The target is an NAD(P)-binding protein from the leotiomyceta fungi, possibly just one domain of it. The site is a largely hydrophobic helical face and the loop that follows it, with polar residues and lysines around the edges.

Target sequence: MQYNSPQIDLLVICAGYFAKEKFDALNYDRELLMYKTTAIGPTFLVQNLVSLGLLKEGSRIVLVGGESGSITLRHKSTHGGNYGGHASKAALNMTAKLLSIDLEKKGIAVSVVHTGYLRKQNPDGFFEKGGPDAVKPDEAAKSLKDWIATFDMSKTGQFWSVRGTAGIPSAEVIMGKKVDTSESIQLPW

Starting minibinder, 65 residues: ELYEYMKIDLDTGEFEFVESDVDLEELEEGETVIVDGEEYVVIISENDVKYLADEKDIPLVPQYQ

Computed backbone of the complex, before any changes:
Amino acid sequence: MQYNSPQIDLLVICAGYFAKEKFDALNYDRELLMYKTTAIGPTFLVQNLVSLGLLKEGSRIVLVGGESGSITLRHKSTHGGNYGGHASKAALNMTAKLLSIDLEKKGIAVSVVHTGYLRKQNPDGFFEKGGPDAVKPDEAAKSLKDWIATFDMSKTGQFWSVRGTAGIPSAEVIMGKKVDTSESIQLPW
Amino acid sequence: ELYEYMKIDLDTGEFEFVESDVDLEELEEGETVIVDGEEYVVIISENDVKYLADEKDIPLVPQYQ
């Protein structure tokens, strides 16, 4: 296998350490870890896989980001905080755009998607409740799968929600969109 | 001196940064080394990229140069 380099047709990167933060209680090491795992790691992963010949023409890359990385969607009606979480996702958005530009000539599509906020599964098998729009991983996976079926070079360099306005508190005030999870929508950066 | 590698699970897409004193540039294809207690072999990809792979085909890819 290691001497045979088959093409990766679809790479889905869902990575990143997250910790909640408030202005008065930042932690330097956790901040660095959020950037490293959320933005830096995925950038190098893509570079490494292209260099190895595993990502090439026809390959598609989905970076699972979040509305939390959108500068446009930050609104004063929500609270601040979560500097590493938001800023590292914004860095991922910028990296994804740059990767899409650099890899377009290689026929490799790159998009960032928001899947909504996922309910975490406890070691005992039960799912934690999330916020109002939190979903189970298999429901998010289905929405992502449906969106991926339409993903090609026409969507490279774009940012999408695969579950409409799910988990986007500012969707109404910023985008003029009421809560609706029935269709995917393109998000502002 | 320590060198940084990225350990990649090709089945899941998970990754981890790993430091090692192994200088991959001083090794040739087919040589074996130990990194974190695991045996790796030096591989050259079809694009002439040198990297390490263990018995489970989990690559360690050098992160600069």

All structures here, and every gain or loss in binding, are computed predictions that no experiment has checked.

At the start, binder Met6, Ile8, Phe15 and Phe17 cover the helix around target Gly41 and Leu45. Binder Glu46, Asn47 and Gln63 add polar contacts. Edits always refer to the binder, and each round builds on the best design so far.

Round 1 is p.Asn47Ile + p.Asp57Asn. Loop residue Asn47 hydrogen-bonds to the backbone of target Ser51, while Asp57 in strand 6 has no steady partner. The modelled interaction gets weaker, and the pair is dropped. No reliable bound arrangement emerges. Isoleucine's side chain cannot make that hydrogen bond, which may contribute, but neither edit is isolated.

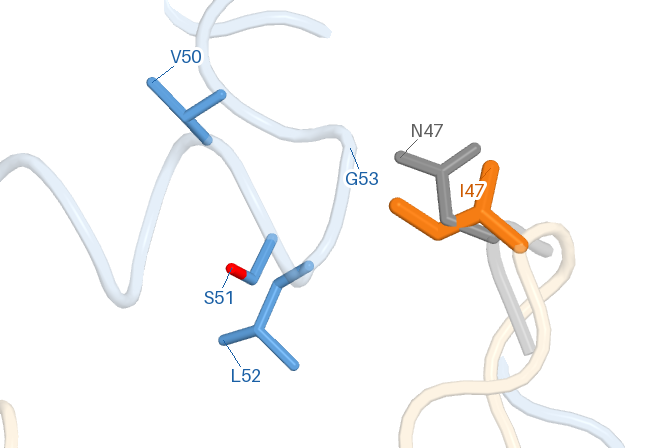
The edit p.Asn47Ile is shown with the old side chain gray, the new one orange, and target Val50 to Gly53 blue. Here and below, any dashes link polar atoms that lie close in one sampled model; the text follows the consensus of the predictions, so the two can differ.

Round 2 tries p.Glu4Phe + p.Glu29Arg, in strand 1 and a loop, where neither glutamate consistently touches the target. The variant is expected to be a weaker binder and is discarded. Its placement is uncertain, so contacts cannot explain the loss.

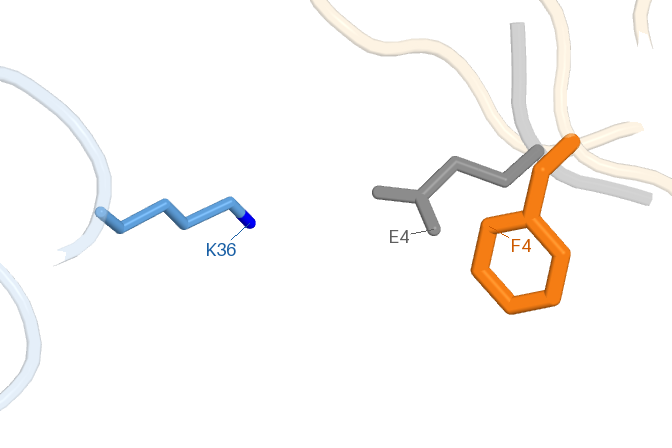
The edit p.Glu4Phe is overlaid on the earlier pose near target Lys36.

Round 3 makes p.Asp57Glu, lengthening an acidic side chain that has no regular contact. This is predicted to be harmless but no improvement, so the starting design stays. Glu57 reaches target Tyr3, apparently a contact of little value.

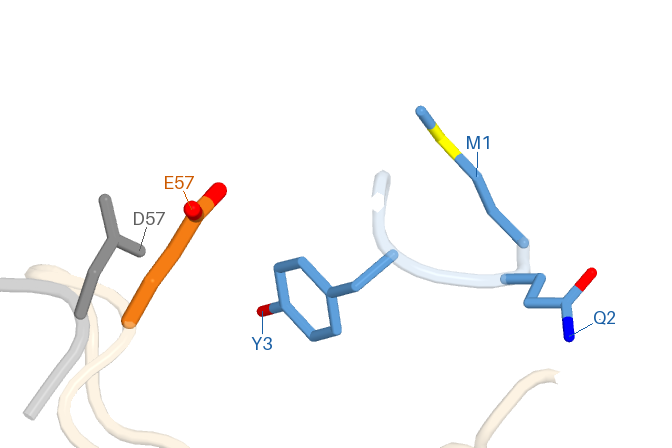
The edit p.Asp57Glu appears beside target Met1, Gln2 and Tyr3.

Round 4 combines p.Glu4Asp + p.Gln63Glu. Glu4 has no steady partner, while Gln63, near the binder's C-terminus, hydrogen-bonds to target Asn48. The pair is predicted to be harmful and is left behind. The complex cannot be modelled with confidence, though exchanging a neutral amide for a charge beside target Phe44 could be costly.

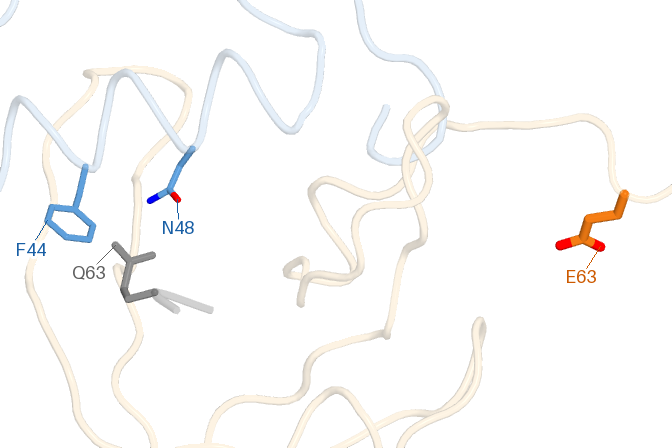
The edit p.Gln63Glu is laid onto the earlier pose with target Phe44 and Asn48.

Round 5 changes strand 2 with p.Phe15Tyr + p.Phe17Ile. Phe15 lies against target Ala15, Gly41, Pro42 and Leu45, and Phe17 against target Lys36 and Gly41. Predicted binding is about the same, and neither edit is kept. Tyr15 retains target Gly41 and Leu45, Ile17 has no steady contact, and binder Pro59 now meets target Leu52. An aromatic ring at 15 may be enough to preserve the central packing.

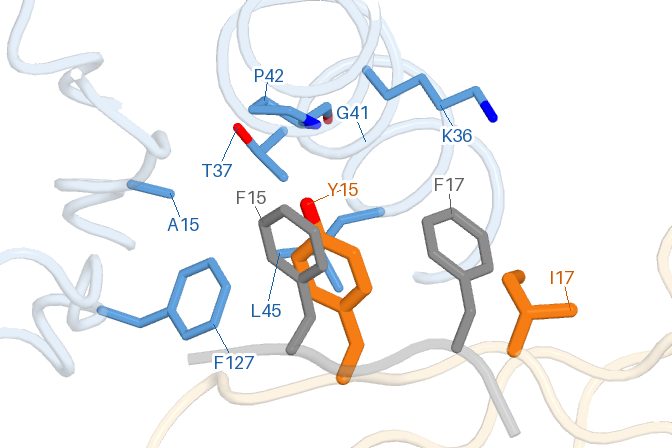
The edits p.Phe15Tyr + p.Phe17Ile are drawn with target residues including Lys36, Gly41, Pro42 and Leu45.

Round 6 is p.Pro59Val, in strand 6, where the starting proline has no lasting contact. The modelled interaction gets stronger, making this the best design so far. Val59 has no lasting contact either. Valine suits a strand better than proline does, so the benefit may lie in the binder's own fold.

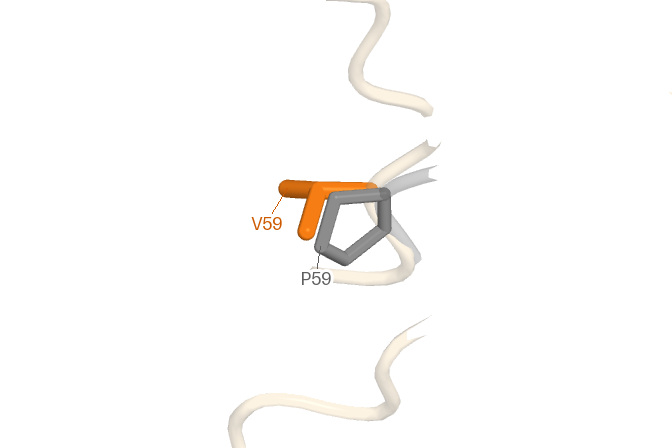
The edit p.Pro59Val is shown with no target residue close enough to draw.

Round 7 pairs p.Leu10Gly + p.Val61Ile. Loop residue Leu10 touches target Leu54, and Val61 in strand 6 rests on target Asn48 and Leu52. A far weaker binder is expected, so both are dropped. There is no dependable model of the complex. Glycine removes a hydrophobic side chain and isoleucine may crowd the helix, but their effects cannot be separated.

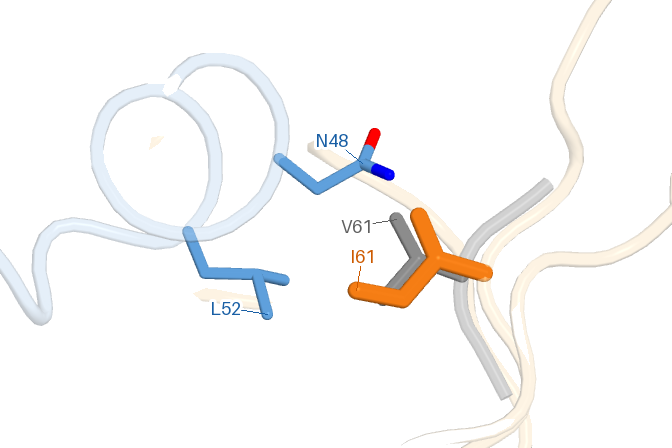
The edit p.Val61Ile appears with target Asn48 and Leu52.

Round 8 brings p.Gly13Leu + p.Phe15Trp to strand 2. Gly13 only grazes target Leu45, while Phe15 covers target Ala15, Gly41, Pro42 and Leu45. Together they are predicted to be helpful and are carried forward. Leu13 reaches target Leu11, and Trp15 spans target Thr37, Gly41 and Leu45. Binder Ser45 also gains a hydrogen bond to the backbone of target Ser51, while binder Val49 loses target Leu52. The larger side chains probably bury more hydrophobic surface, with target Gly41 leaving room for a broad ring, though neither edit can be credited alone.

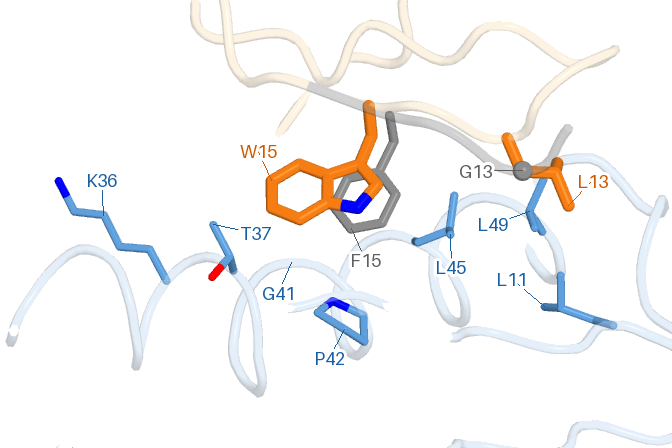
The edits p.Gly13Leu + p.Phe15Trp are shown with target residues including Leu11, Thr37, Gly41 and Leu45.

Round 9 tests p.Gln63Thr, replacing the hydrogen-bond partner of target Asn48. The modelled interaction hardly changes, and Gln63 stays. Thr63 leans on target Phe44, and contacts shift at binder Met6, Trp15, Phe17 and Val61. The hydrogen bond therefore looks replaceable, and its loss alone is unlikely to explain round 4.

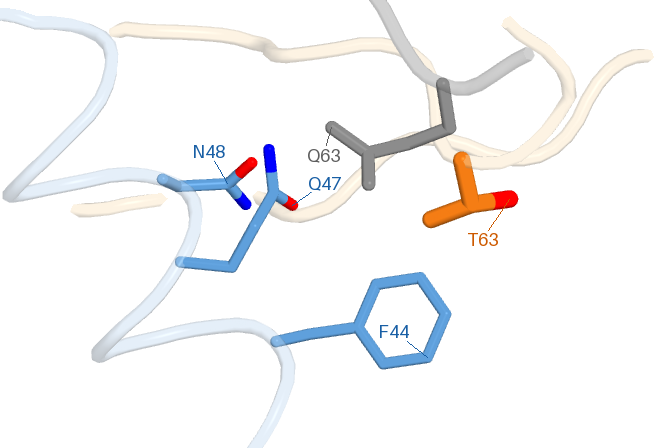
The edit p.Gln63Thr sits beside target Phe44, Gln47 and Asn48.

Round 10 is p.Met6Leu + p.Phe17Val. Met6 in strand 1 contacts target Phe44, Leu45 and Asn48, and binder Phe17 now touches target Phe44 too. The pair is predicted to be very harmful and is discarded. No trustworthy placement results. Since losing Phe17 is tolerated in round 5, branched leucine may be fitting poorly where flexible methionine lies, although that round uses another replacement and background.

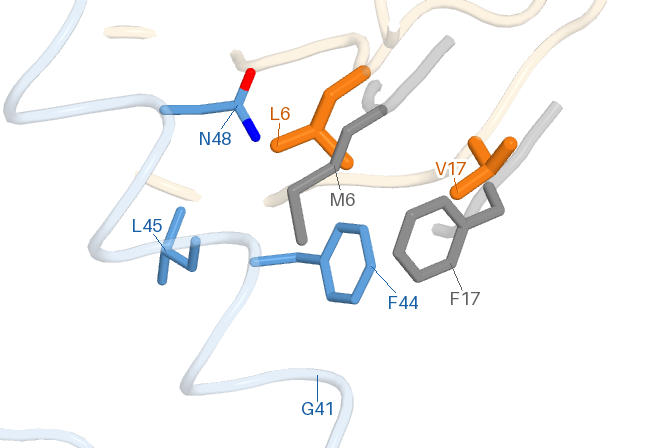
The edits p.Met6Leu + p.Phe17Val appear with target Gly41, Phe44, Leu45 and Asn48.

Round 11 tries p.Leu13Gln + p.Asn47Gly. Leu13 touches target Leu11, and Asn47 now hydrogen-bonds to the backbone of target Val50. The modelled interaction gets much weaker, so neither is kept. Gln13 retains target Leu11 and adds a hydrogen bond to the backbone of target Leu10. Gly47, however, only brushes target Ser51, and binder Glu46 loses target Gly53. A loosened loop, or a polar group in a greasy patch, may outweigh the new bond and some added packing elsewhere.

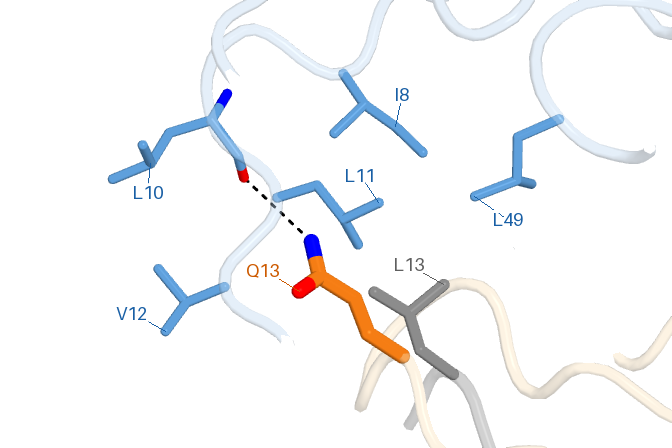
The edit p.Leu13Gln is drawn among target Ile8, Leu10, Leu11, Val12 and Leu49.

Round 12 makes p.Asp23Asn + p.Ile43Lys, in a loop and strand 4, both without steady contacts in the best design so far. This is expected to be a stronger binder, and both edits stay. Neither new residue engages the target, though binder Met6 gains target Gly41. The contacts offer no clear explanation.

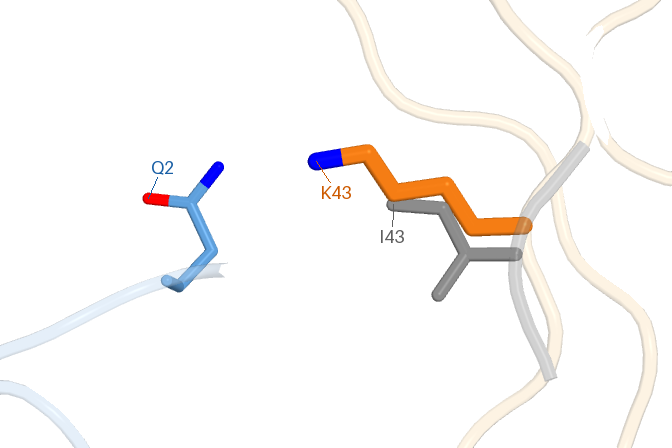
The edit p.Ile43Lys is shown near target Gln2.

Round 13 is p.Glu46Trp. This loop glutamate touches target Gly53 and forms a salt bridge with target Lys56. The edit is predicted to be harmful, so Glu46 remains. Trp46 still touches target Gly53, and binder Asn47 gains packing against target Ser51, but the salt bridge is gone. That lost charge pairing is the likely cause.

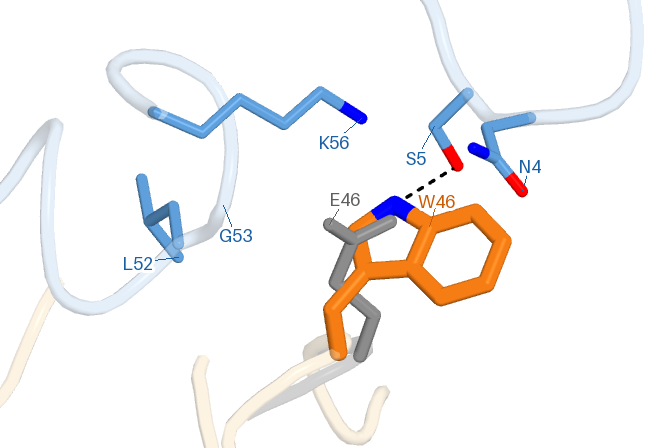
The edit p.Glu46Trp appears with target residues including Leu52, Gly53 and Lys56.

Round 14 combines p.Met6Leu + p.Val61Tyr. Met6 lies across target Gly41, Phe44, Leu45 and Asn48, and Val61 meets target Asn48 and Leu52. The modelled interaction gets far weaker, and the pair is dropped. The binder cannot be placed reliably. Leucine at 6 and extra bulk at 61 each recur from earlier large predicted losses, so either or both could be responsible.

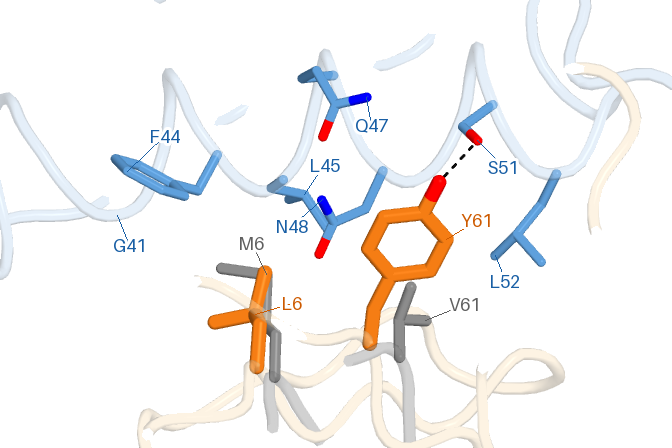
The edits p.Met6Leu + p.Val61Tyr are drawn with target residues including Phe44, Leu45, Asn48 and Leu52.

Round 15 tries p.Glu4Leu + p.Ile34Glu, in strands 1 and 3, where neither residue has a regular target partner. The combination is predicted to be helpful and is kept. The new side chains also make no steady contact, leaving the gain unexplained.

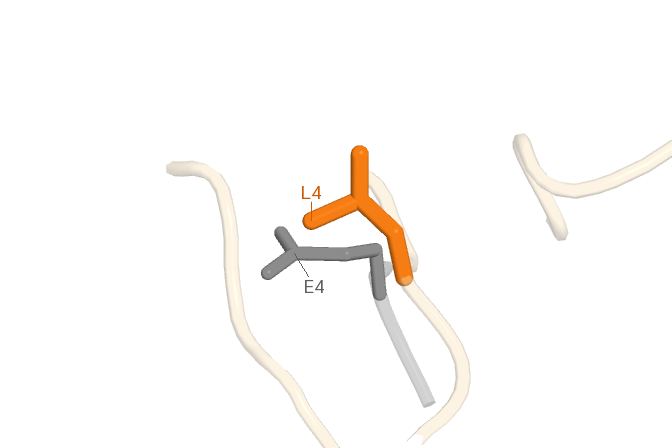
The edit p.Glu4Leu is shown with no target residue near enough to include.

The overall best design carries p.Glu4Leu + p.Gly13Leu + p.Phe15Trp + p.Asp23Asn + p.Ile34Glu + p.Ile43Lys + p.Pro59Val. It is expected to be a far stronger binder than the start, and its interface is modelled with confidence.

Final sequence: ELYLYMKIDLDTLEWEFVESDVNLEELEEGETVEVDGEEYVVKISENDVKYLADEKDIVLVPQYQ

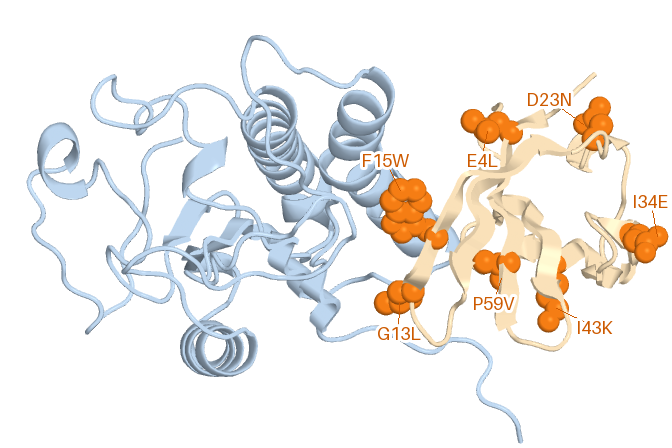
The whole final complex has the target pale blue, the binder pale orange, and side chains that differ from the start as orange spheres.

For this target, the predictions favor a hydrophobic sheet face laid across the helix. Binder Met6, Ile8 and a large aromatic at 15 cover the patch around target Gly41 and Leu45. Binder Phe17, which seems more negotiable, meets target Ile40 and Phe44. Binder Leu13 extends the patch to target Ile8 and Leu49, binder Leu10 covers target Leu54, and binder Val49, Tyr51 and Val61 pack around target Ser51 and Leu52.

At the rim, they favor an acid at binder position 46 for target Lys56, and small hydrogen-bonding side chains at 45 and 47 for the backbone of target Ser51 and Val50. Neutral glutamine or threonine suits position 63. Residues outside the interface also count, as with valine at 59.

The clearest thing to avoid is trading the salt bridge for bulk. On the less certain evidence of paired edits, the predictions also disfavor leucine at 6, glycine at 10, glutamine at 13, loss of Asn47, larger side chains at 61 and an acid at 63.